Designing a Nanobody Against Phospholipase D

The target is phospholipase D from Pseudomonadota: MIRIIGLAAALSVSCAAQAAPGVEVGFSPEGSARALVLQVIGEARRSIQVLAYAFQAQDVTEALVAAQRRGVEVRVVVDKDRNTGKASRAAMDFAVRNGVALRTNARFHLHHDKTIIVDVSTVQTGSFNFAPSAETKNSENVVVIREMPEVAARFLSHWQSRWSGGVPYRGQ

The starting nanobody, numbered sequentially like the target, is: QLQLVESGGGLVQAGGSMRLSCAASGSIAGVFMGWHRQAPGKQRELVAAILDDFSYYDDSVKGRFTISRDNTKNTVYLQMNSLKVEDTAVYYCARLSDDGSVKFYWGQGTQVTVSS

Predicted structure:
Amino acid sequence: MIRIIGLAAALSVSCAAQAAPGVEVGFSPEGSARALVLQVIGEARRSIQVLAYAFQAQDVTEALVAAQRRGVEVRVVVDKDRNTGKASRAAMDFAVRNGVALRTNARFHLHHDKTIIVDVSTVQTGSFNFAPSAETKNSENVVVIREMPEVAARFLSHWQSRWSGGVPYRGQ
Amino acid sequence: QLQLVESGGGLVQAGGSMRLSCAASGSIAGVFMGWHRQAPGKQRELVAAILDDFSYYDDSVKGRFTISRDNTKNTVYLQMNSLKVEDTAVYYCARLSDDGSVKFYWGQGTQVTVSS
């Protein structure tokens, strides 16, 4: 009786690599901006804060909900008037239904930020609205500033000022 | 000039508890405050942070450490429970600058030593 033992022992010793400080850039419509935005969300371990103008992109919203389901605390503040249409309401309803804390802010002419803060250490910013046109149609730039807690803290203080002035979104 | 003075460090057995304090010479209300630590031969790392009702913890300490503050005393605390030998480090209080620069002001640090 011959016993074939397939040894697939991939003992993935997770490389405990503390990411070094660094800067990455990405662009649309080439795809690298979208890839960086999704990568930054996917890497989150503890916290995500989002500042948004248009909040409509299904893939971004799904990534934020997946992070929430992993136990990441996700908080989002968006422009009020820009997000009254069907696509935005669908994205926001899906997010809040799945435990993402979301607020709208109407205190400015435009709440025009496009920023993600991850783990109080990494910041994504740039021109990229969280909308399908920014992914595939518009010329966009994205900058990711990695493992710089001082920068993340500065953006978080800005985020907090917009969050505190926001109104909770309950959904439909 | 802003001053940050840490206290409460010392020697503790594994499994024990310790509370660190950071007294600031000025207001901390609405200010990002953090605790960082530096073990021998390692880089300084963010351990916990607090800003208004938001708090953050590194994975290595979540569930064991609690950051808090008392704005009337301009003091930030780090309650450390279930201490491990790996928690041995100099712990630094950090306050985000408010002069337009992107930097932390640091205290002098307090040594925490966890013995097995």

All structures and binding outcomes described here are computed predictions, and none has been measured.

The first variant carries L51I in the binder's CDR2, where Leu51 rests against Leu156 and Gln160 of a target helix. The calculation shows no real preference, so the starting design remains the reference, the design to beat. Ile51 touches target Ser157 and Gln160, suggesting that one aliphatic side chain can stand in for another of equal size.

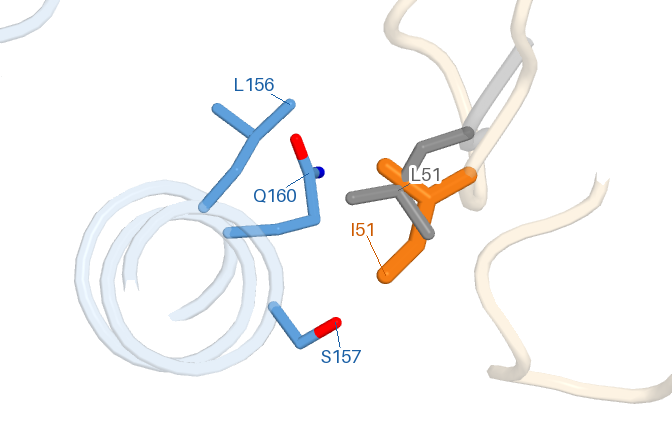
L51I, with the old side chain in gray, the new one in orange, and target Leu156, Ser157 and Gln160 in blue. The close-ups each come from a single predicted structure, whose polar contacts are dashed; the description keeps to bonds found in a majority of the models.

F104Q changes a CDR3 phenylalanine that covers target Pro149, Glu150 and Ala153. This variant is strongly disfavored by the calculation, and no reliable binding pose emerges. Proline and alanine offer a nonpolar surface, which probably suits a flat aromatic ring better than a polar amide.

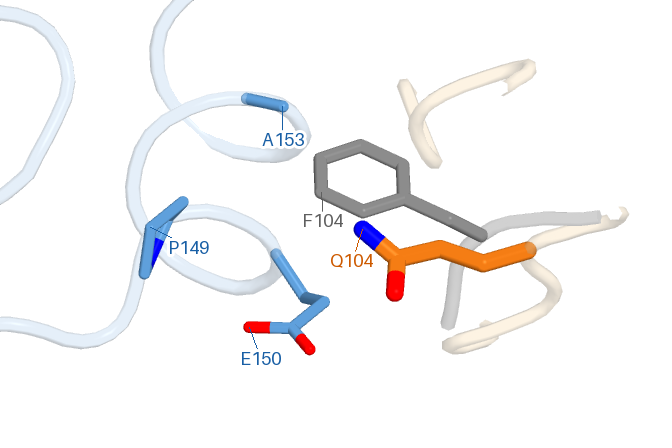
F104Q overlaid on the reference pose, beside target Pro149, Glu150 and Ala153.

Y57L replaces a CDR2 tyrosine that only grazes target Arg46. The calculation favors this variant, which becomes the reference. Leu57 hydrogen-bonds to Arg46 through its backbone, and binder Leu51 gains contact with target Ser157, although binder Tyr56 loses a hydrogen bond to the backbone of target Asp119. Since the new bond uses the main chain, leucine may help by letting this segment settle differently.

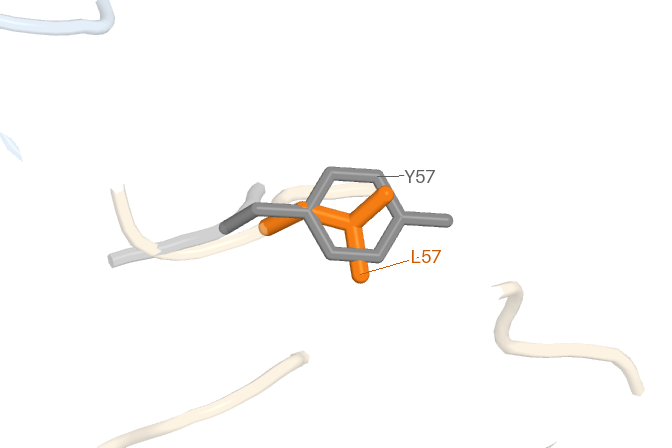
Y57L, with no target residue near enough to be drawn.

L51T puts threonine in place of the leucine that now touches target Leu156, Ser157 and Gln160. It is heavily disfavored. Thr51 forms a hydrogen bond to Gln160 but gives up the leucine's packing, and binder Asp52 no longer lies against Gln160. A polar bond seems a poor exchange for nonpolar coverage of this helix.

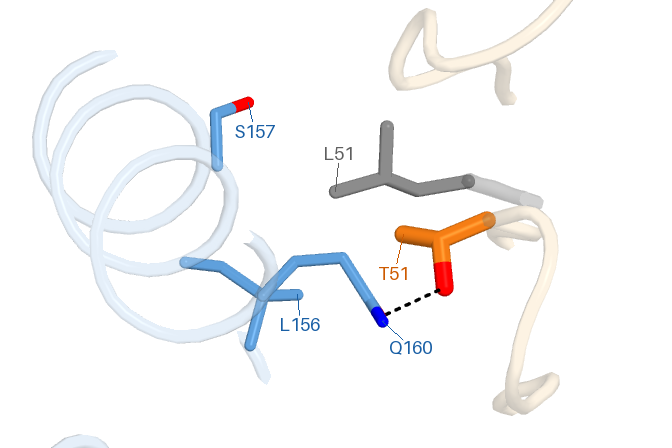
L51T beside target Leu156, Ser157 and Gln160.

Y56N+S97E alters two loops. Tyr56 in CDR2 lies against target Arg46, Asp119 and Val120, while Ser97 in CDR3 hydrogen-bonds to target Arg154 through both backbone and side chain. The calculation disfavors the pair by a wide margin. Asn56 hydrogen-bonds to Arg46 but loses Asp119, and Glu97 keeps only the backbone bond, forming no salt bridge despite its charge. Either loss could matter.

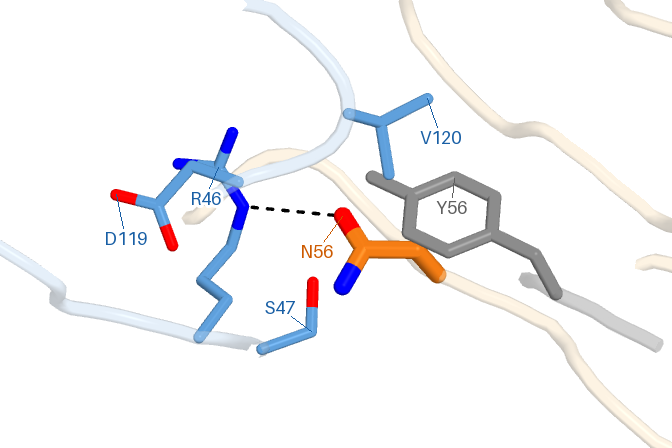
Y56N among target Arg46, Ser47, Asp119 and Val120.

L51D introduces a carboxylate where binder Leu51 meets target Leu156, Ser157 and Gln160. The variant is strongly disfavored and cannot be placed on the target with confidence. Burying a charge beside a leucine is likely costly, in keeping with the result for threonine.

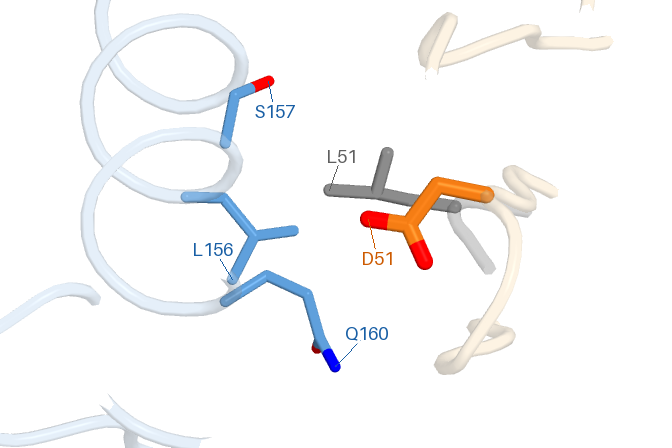
L51D overlaid on the reference pose, near target Leu156, Ser157 and Gln160.

V102A shortens a CDR3 valine that contacts target Glu150 and Val151. The edit is favored by the calculation and joins Y57L in the reference. Ala102 keeps the contact with Val151, the backbone of binder Gly100 gains a hydrogen bond to target Arg154, and binder Asp53 forms a salt bridge with target Arg75. The smaller side chain may let CDR3 fit the helix more closely.

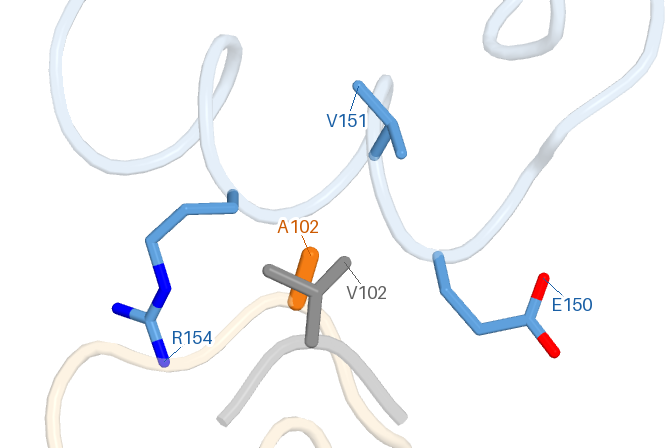
V102A beside target Glu150, Val151 and Arg154.

F54Y adds a hydroxyl to a CDR2 ring that sits among target Ser47, Gln49, Val120 and Leu156. The calculation strongly disfavors it. Tyr54 hydrogen-bonds to Gln49 and touches target Arg75 and Leu156, but leaves Ser47 and Val120, and binder Asp53 loses its salt bridge. Accommodating the hydroxyl appears to shift the ring out of its seat.

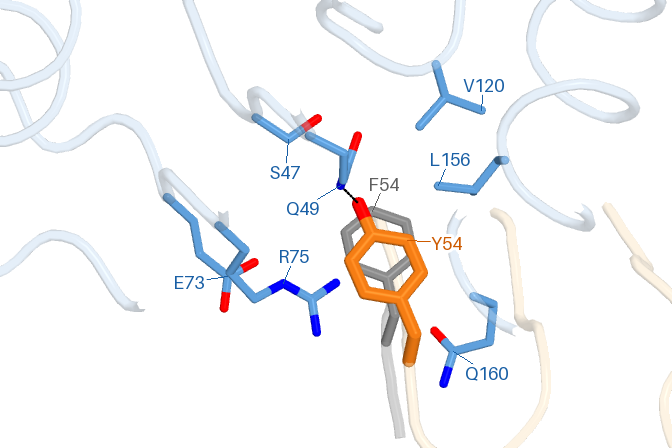
F54Y with target residues including Ser47, Gln49, Arg75, Val120 and Leu156.

Y56F+F104R changes two aromatic residues of the binder: Tyr56, on target Arg46, Asp119 and Val120, and Phe104, on target Pro149, Glu150 and Ala153. This combination is sharply disfavored and yields no dependable pose. The earlier F104Q result makes loss of the Phe104 ring a plausible cause, while the effect of Y56F alone remains unknown.

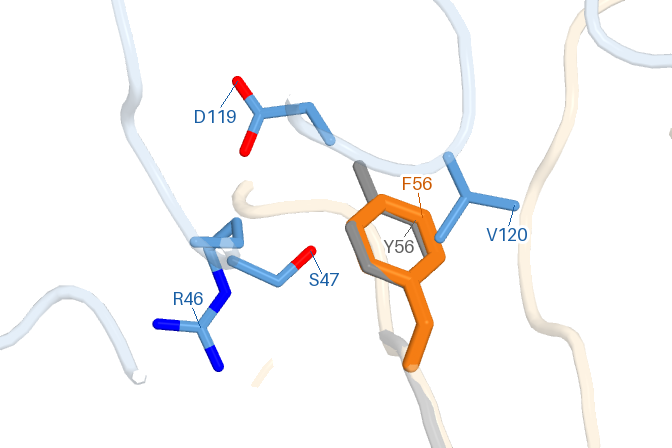
Y56F overlaid on the reference pose, near target Arg46, Ser47, Asp119 and Val120.

D53E+S55T edits CDR2, where Asp53 pairs with target Arg75 and Ser55 has no persistent partner on the target. Conservative as both edits are, the calculation disfavors the variant heavily. Glu53 retains the salt bridge, Thr55 brushes target Val120, and binder Asp59 stops packing against target Arg45. These modest changes do not explain so large an effect.

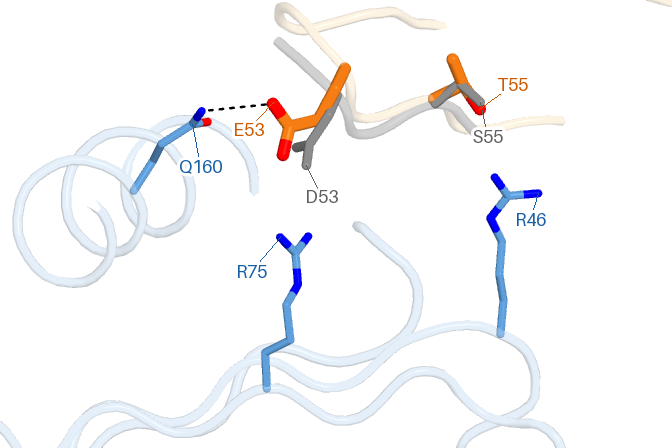
D53E+S55T, with the old binder overlaid on the new pose, near target Arg46, Arg75 and Gln160.

L96E places an acid at the base of CDR3, where leucine lies against target Ala153 and Arg154. It is strongly disfavored, and its pose is uncertain. Although glutamate could in principle pair with arginine, this position probably needs to cover the alanine and the hydrocarbon part of the arginine side chain.

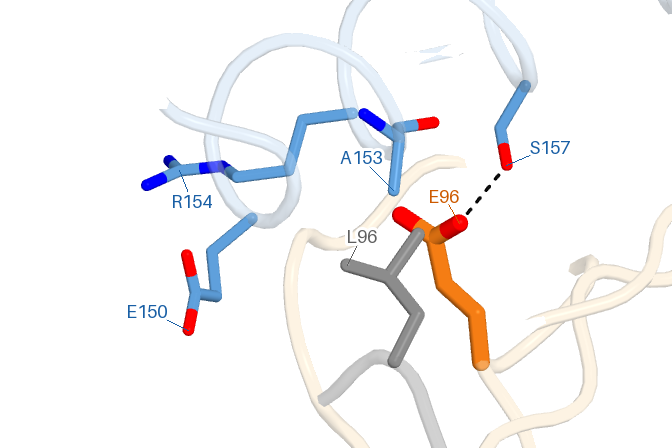
L96E beside target Glu150, Ala153, Arg154 and Ser157.

Y56P substitutes proline for the tyrosine spanning target Arg46, Asp119 and Val120. The calculation disfavors the edit, though less severely than the preceding one. Pro56 reaches only Val120. A new salt bridge from binder Asp58 to target Arg46 and a hydrogen bond from binder Asp52 to target Gln160 may partly offset the missing ring.

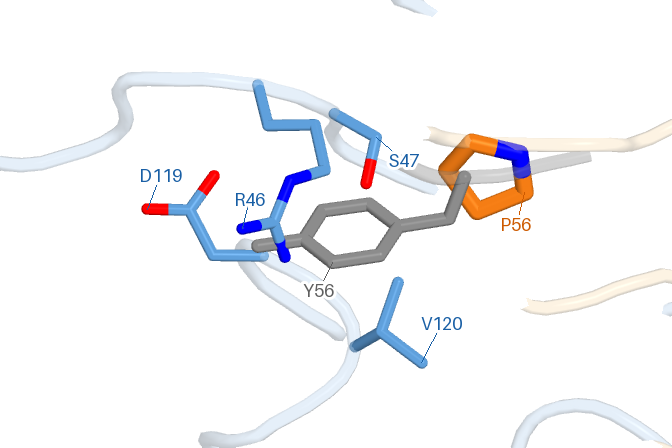
Y56P among target Arg46, Ser47, Asp119 and Val120.

D53E+L57Y lengthens the acid paired with target Arg75 and restores tyrosine at binder position 57, whose backbone bonds to target Arg46. The variant is disfavored by a large margin, with no trustworthy pose to inspect. It undoes a favored edit and shares D53E with another disfavored pair, so both edits may contribute.

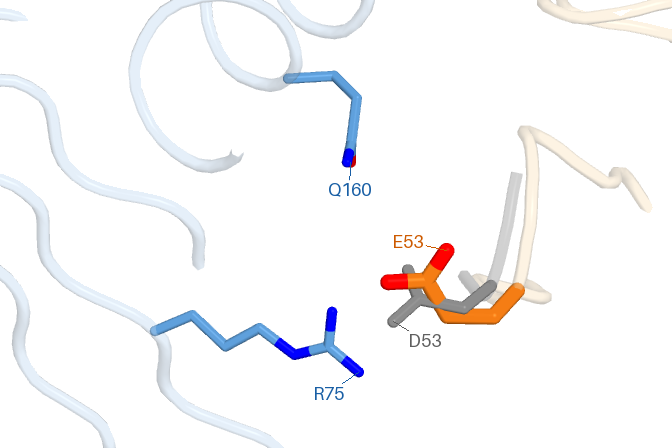
D53E overlaid on the reference pose, beside target Arg75 and Gln160.

Y56M+L96V replaces binder Tyr56, which touches target Arg46, Asp119 and Val120, and binder Leu96, which touches target Ala153 and Arg154. The calculation strongly disfavors the result. Val96 keeps the same partners, but Met56 loses Asp119. Nearby, binder Phe54 parts from target Gln49 and Leu156, and binder Leu57 loses its backbone bond. The losses suggest a loosened CDR2, though the two edits cannot be separated.

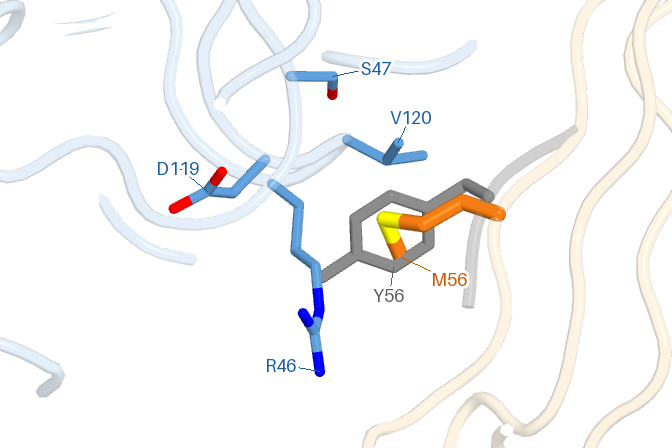
Y56M near target Arg46, Ser47, Asp119 and Val120.

L51I+G100D changes binder Leu51, currently against target Leu156 and Gln160, and CDR3 Gly100, whose backbone bonds to target Arg154. The pair is favored by the calculation, and both edits enter the reference. Ile51 adds target Ser157 to its contacts, and binder Asp53 gains a hydrogen bond to Gln160. Asp100 only skims Arg154, with binder Asp99 taking over the backbone bond. L51I alone was neutral in the starting design, so the gain may come from G100D or from the combination in this newer background.

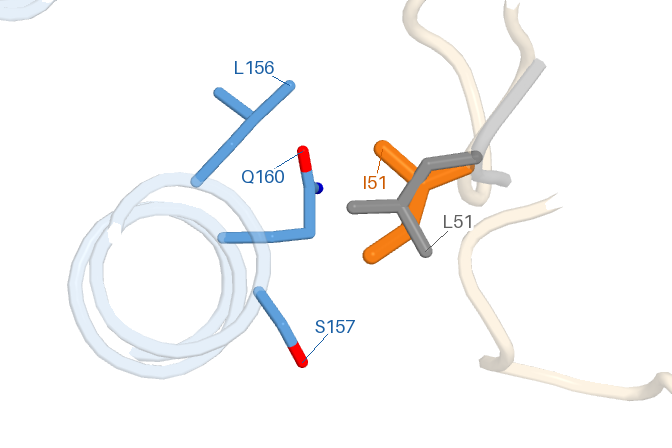
L51I alongside target Leu156, Ser157 and Gln160.

S101T+F104W enlarges two CDR3 residues: Ser101, whose backbone bonds to target Arg154, and Phe104, which lies over target Pro149, Glu150 and Ala153. This variant is heavily disfavored, and its placement is unreliable. Tryptophan may be too bulky for the patch, or the branched threonine may disturb the loop.

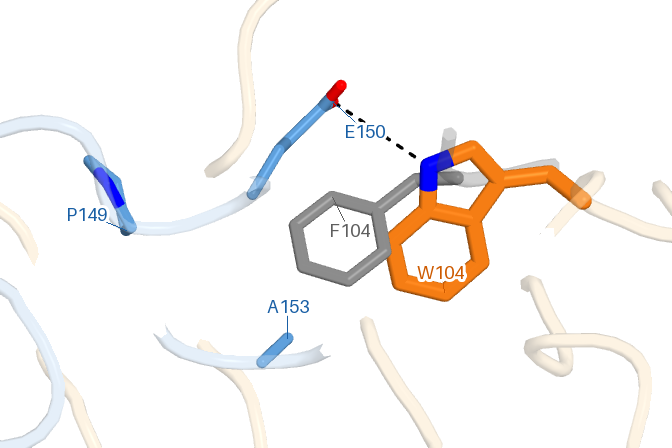
F104W beside target Pro149, Glu150 and Ala153.

F32T+L96E replaces CDR1 Phe32, which contacts target Val120, Ala153 and Leu156, together with binder Leu96 on target Ala153 and Arg154. The calculation strongly disfavors it and finds no convincing pose. L96E was already strongly disfavored alone, so the pair says little about F32T.

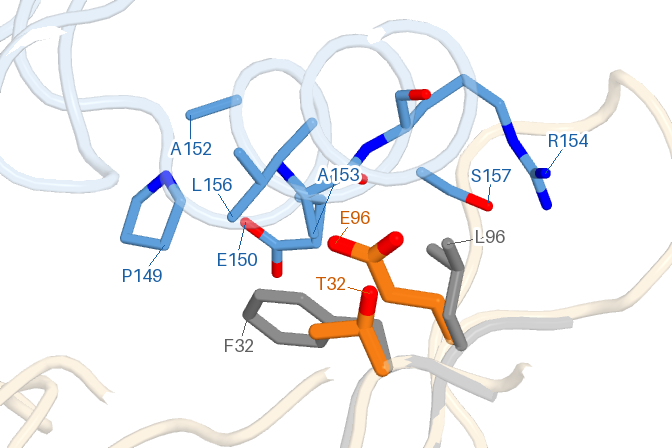
F32T+L96E overlaid on the reference pose, with target residues including Ala153, Arg154 and Leu156.

The best design is therefore L51I+Y57L+G100D+V102A. It is strongly favored by the calculation over the starting nanobody, and its interface is predicted with confidence.

Its sequence is: QLQLVESGGGLVQAGGSMRLSCAASGSIAGVFMGWHRQAPGKQRELVAAIIDDFSYLDDSVKGRFTISRDNTKNTVYLQMNSLKVEDTAVYYCARLSDDDSAKFYWGQGTQVTVSS

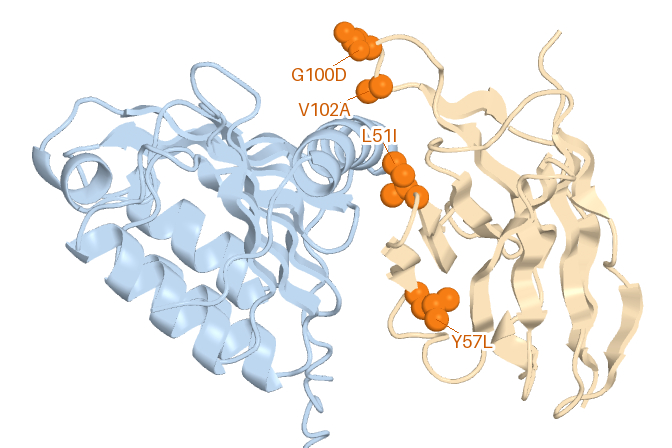
The final complex, with the target in pale blue, the binder in pale orange and the side chains that differ from the start as orange spheres.

Against this target, the predictions favor a binder that lays nonpolar side chains over target Val120 and the helical stretch from Pro149 to Gln160. Single edits support phenylalanine at binder positions 54 and 104, leucine at 96, and leucine or isoleucine at 51. Binder Tyr56 is also worth keeping, since every variant lacking it is disfavored. Binder Phe32 lies on the same nonpolar surface, although it is never tested alone.

Around this core, the favored designs engage the target's arginines. Binder Asp53 pairs with target Arg75, and framework Asp59 with target Arg45 and Arg46. Backbone hydrogen bonds link binder Leu57 to Arg46, and binder Ser97, Asp99 and Ser101 to target Arg154, with a small alanine preferred over valine at nearby binder position 102. The predictions argue against polar or charged replacements at binder positions 51, 96 and 104, and against a hydroxyl on the ring at 54, even where a new hydrogen bond or salt bridge seems within reach.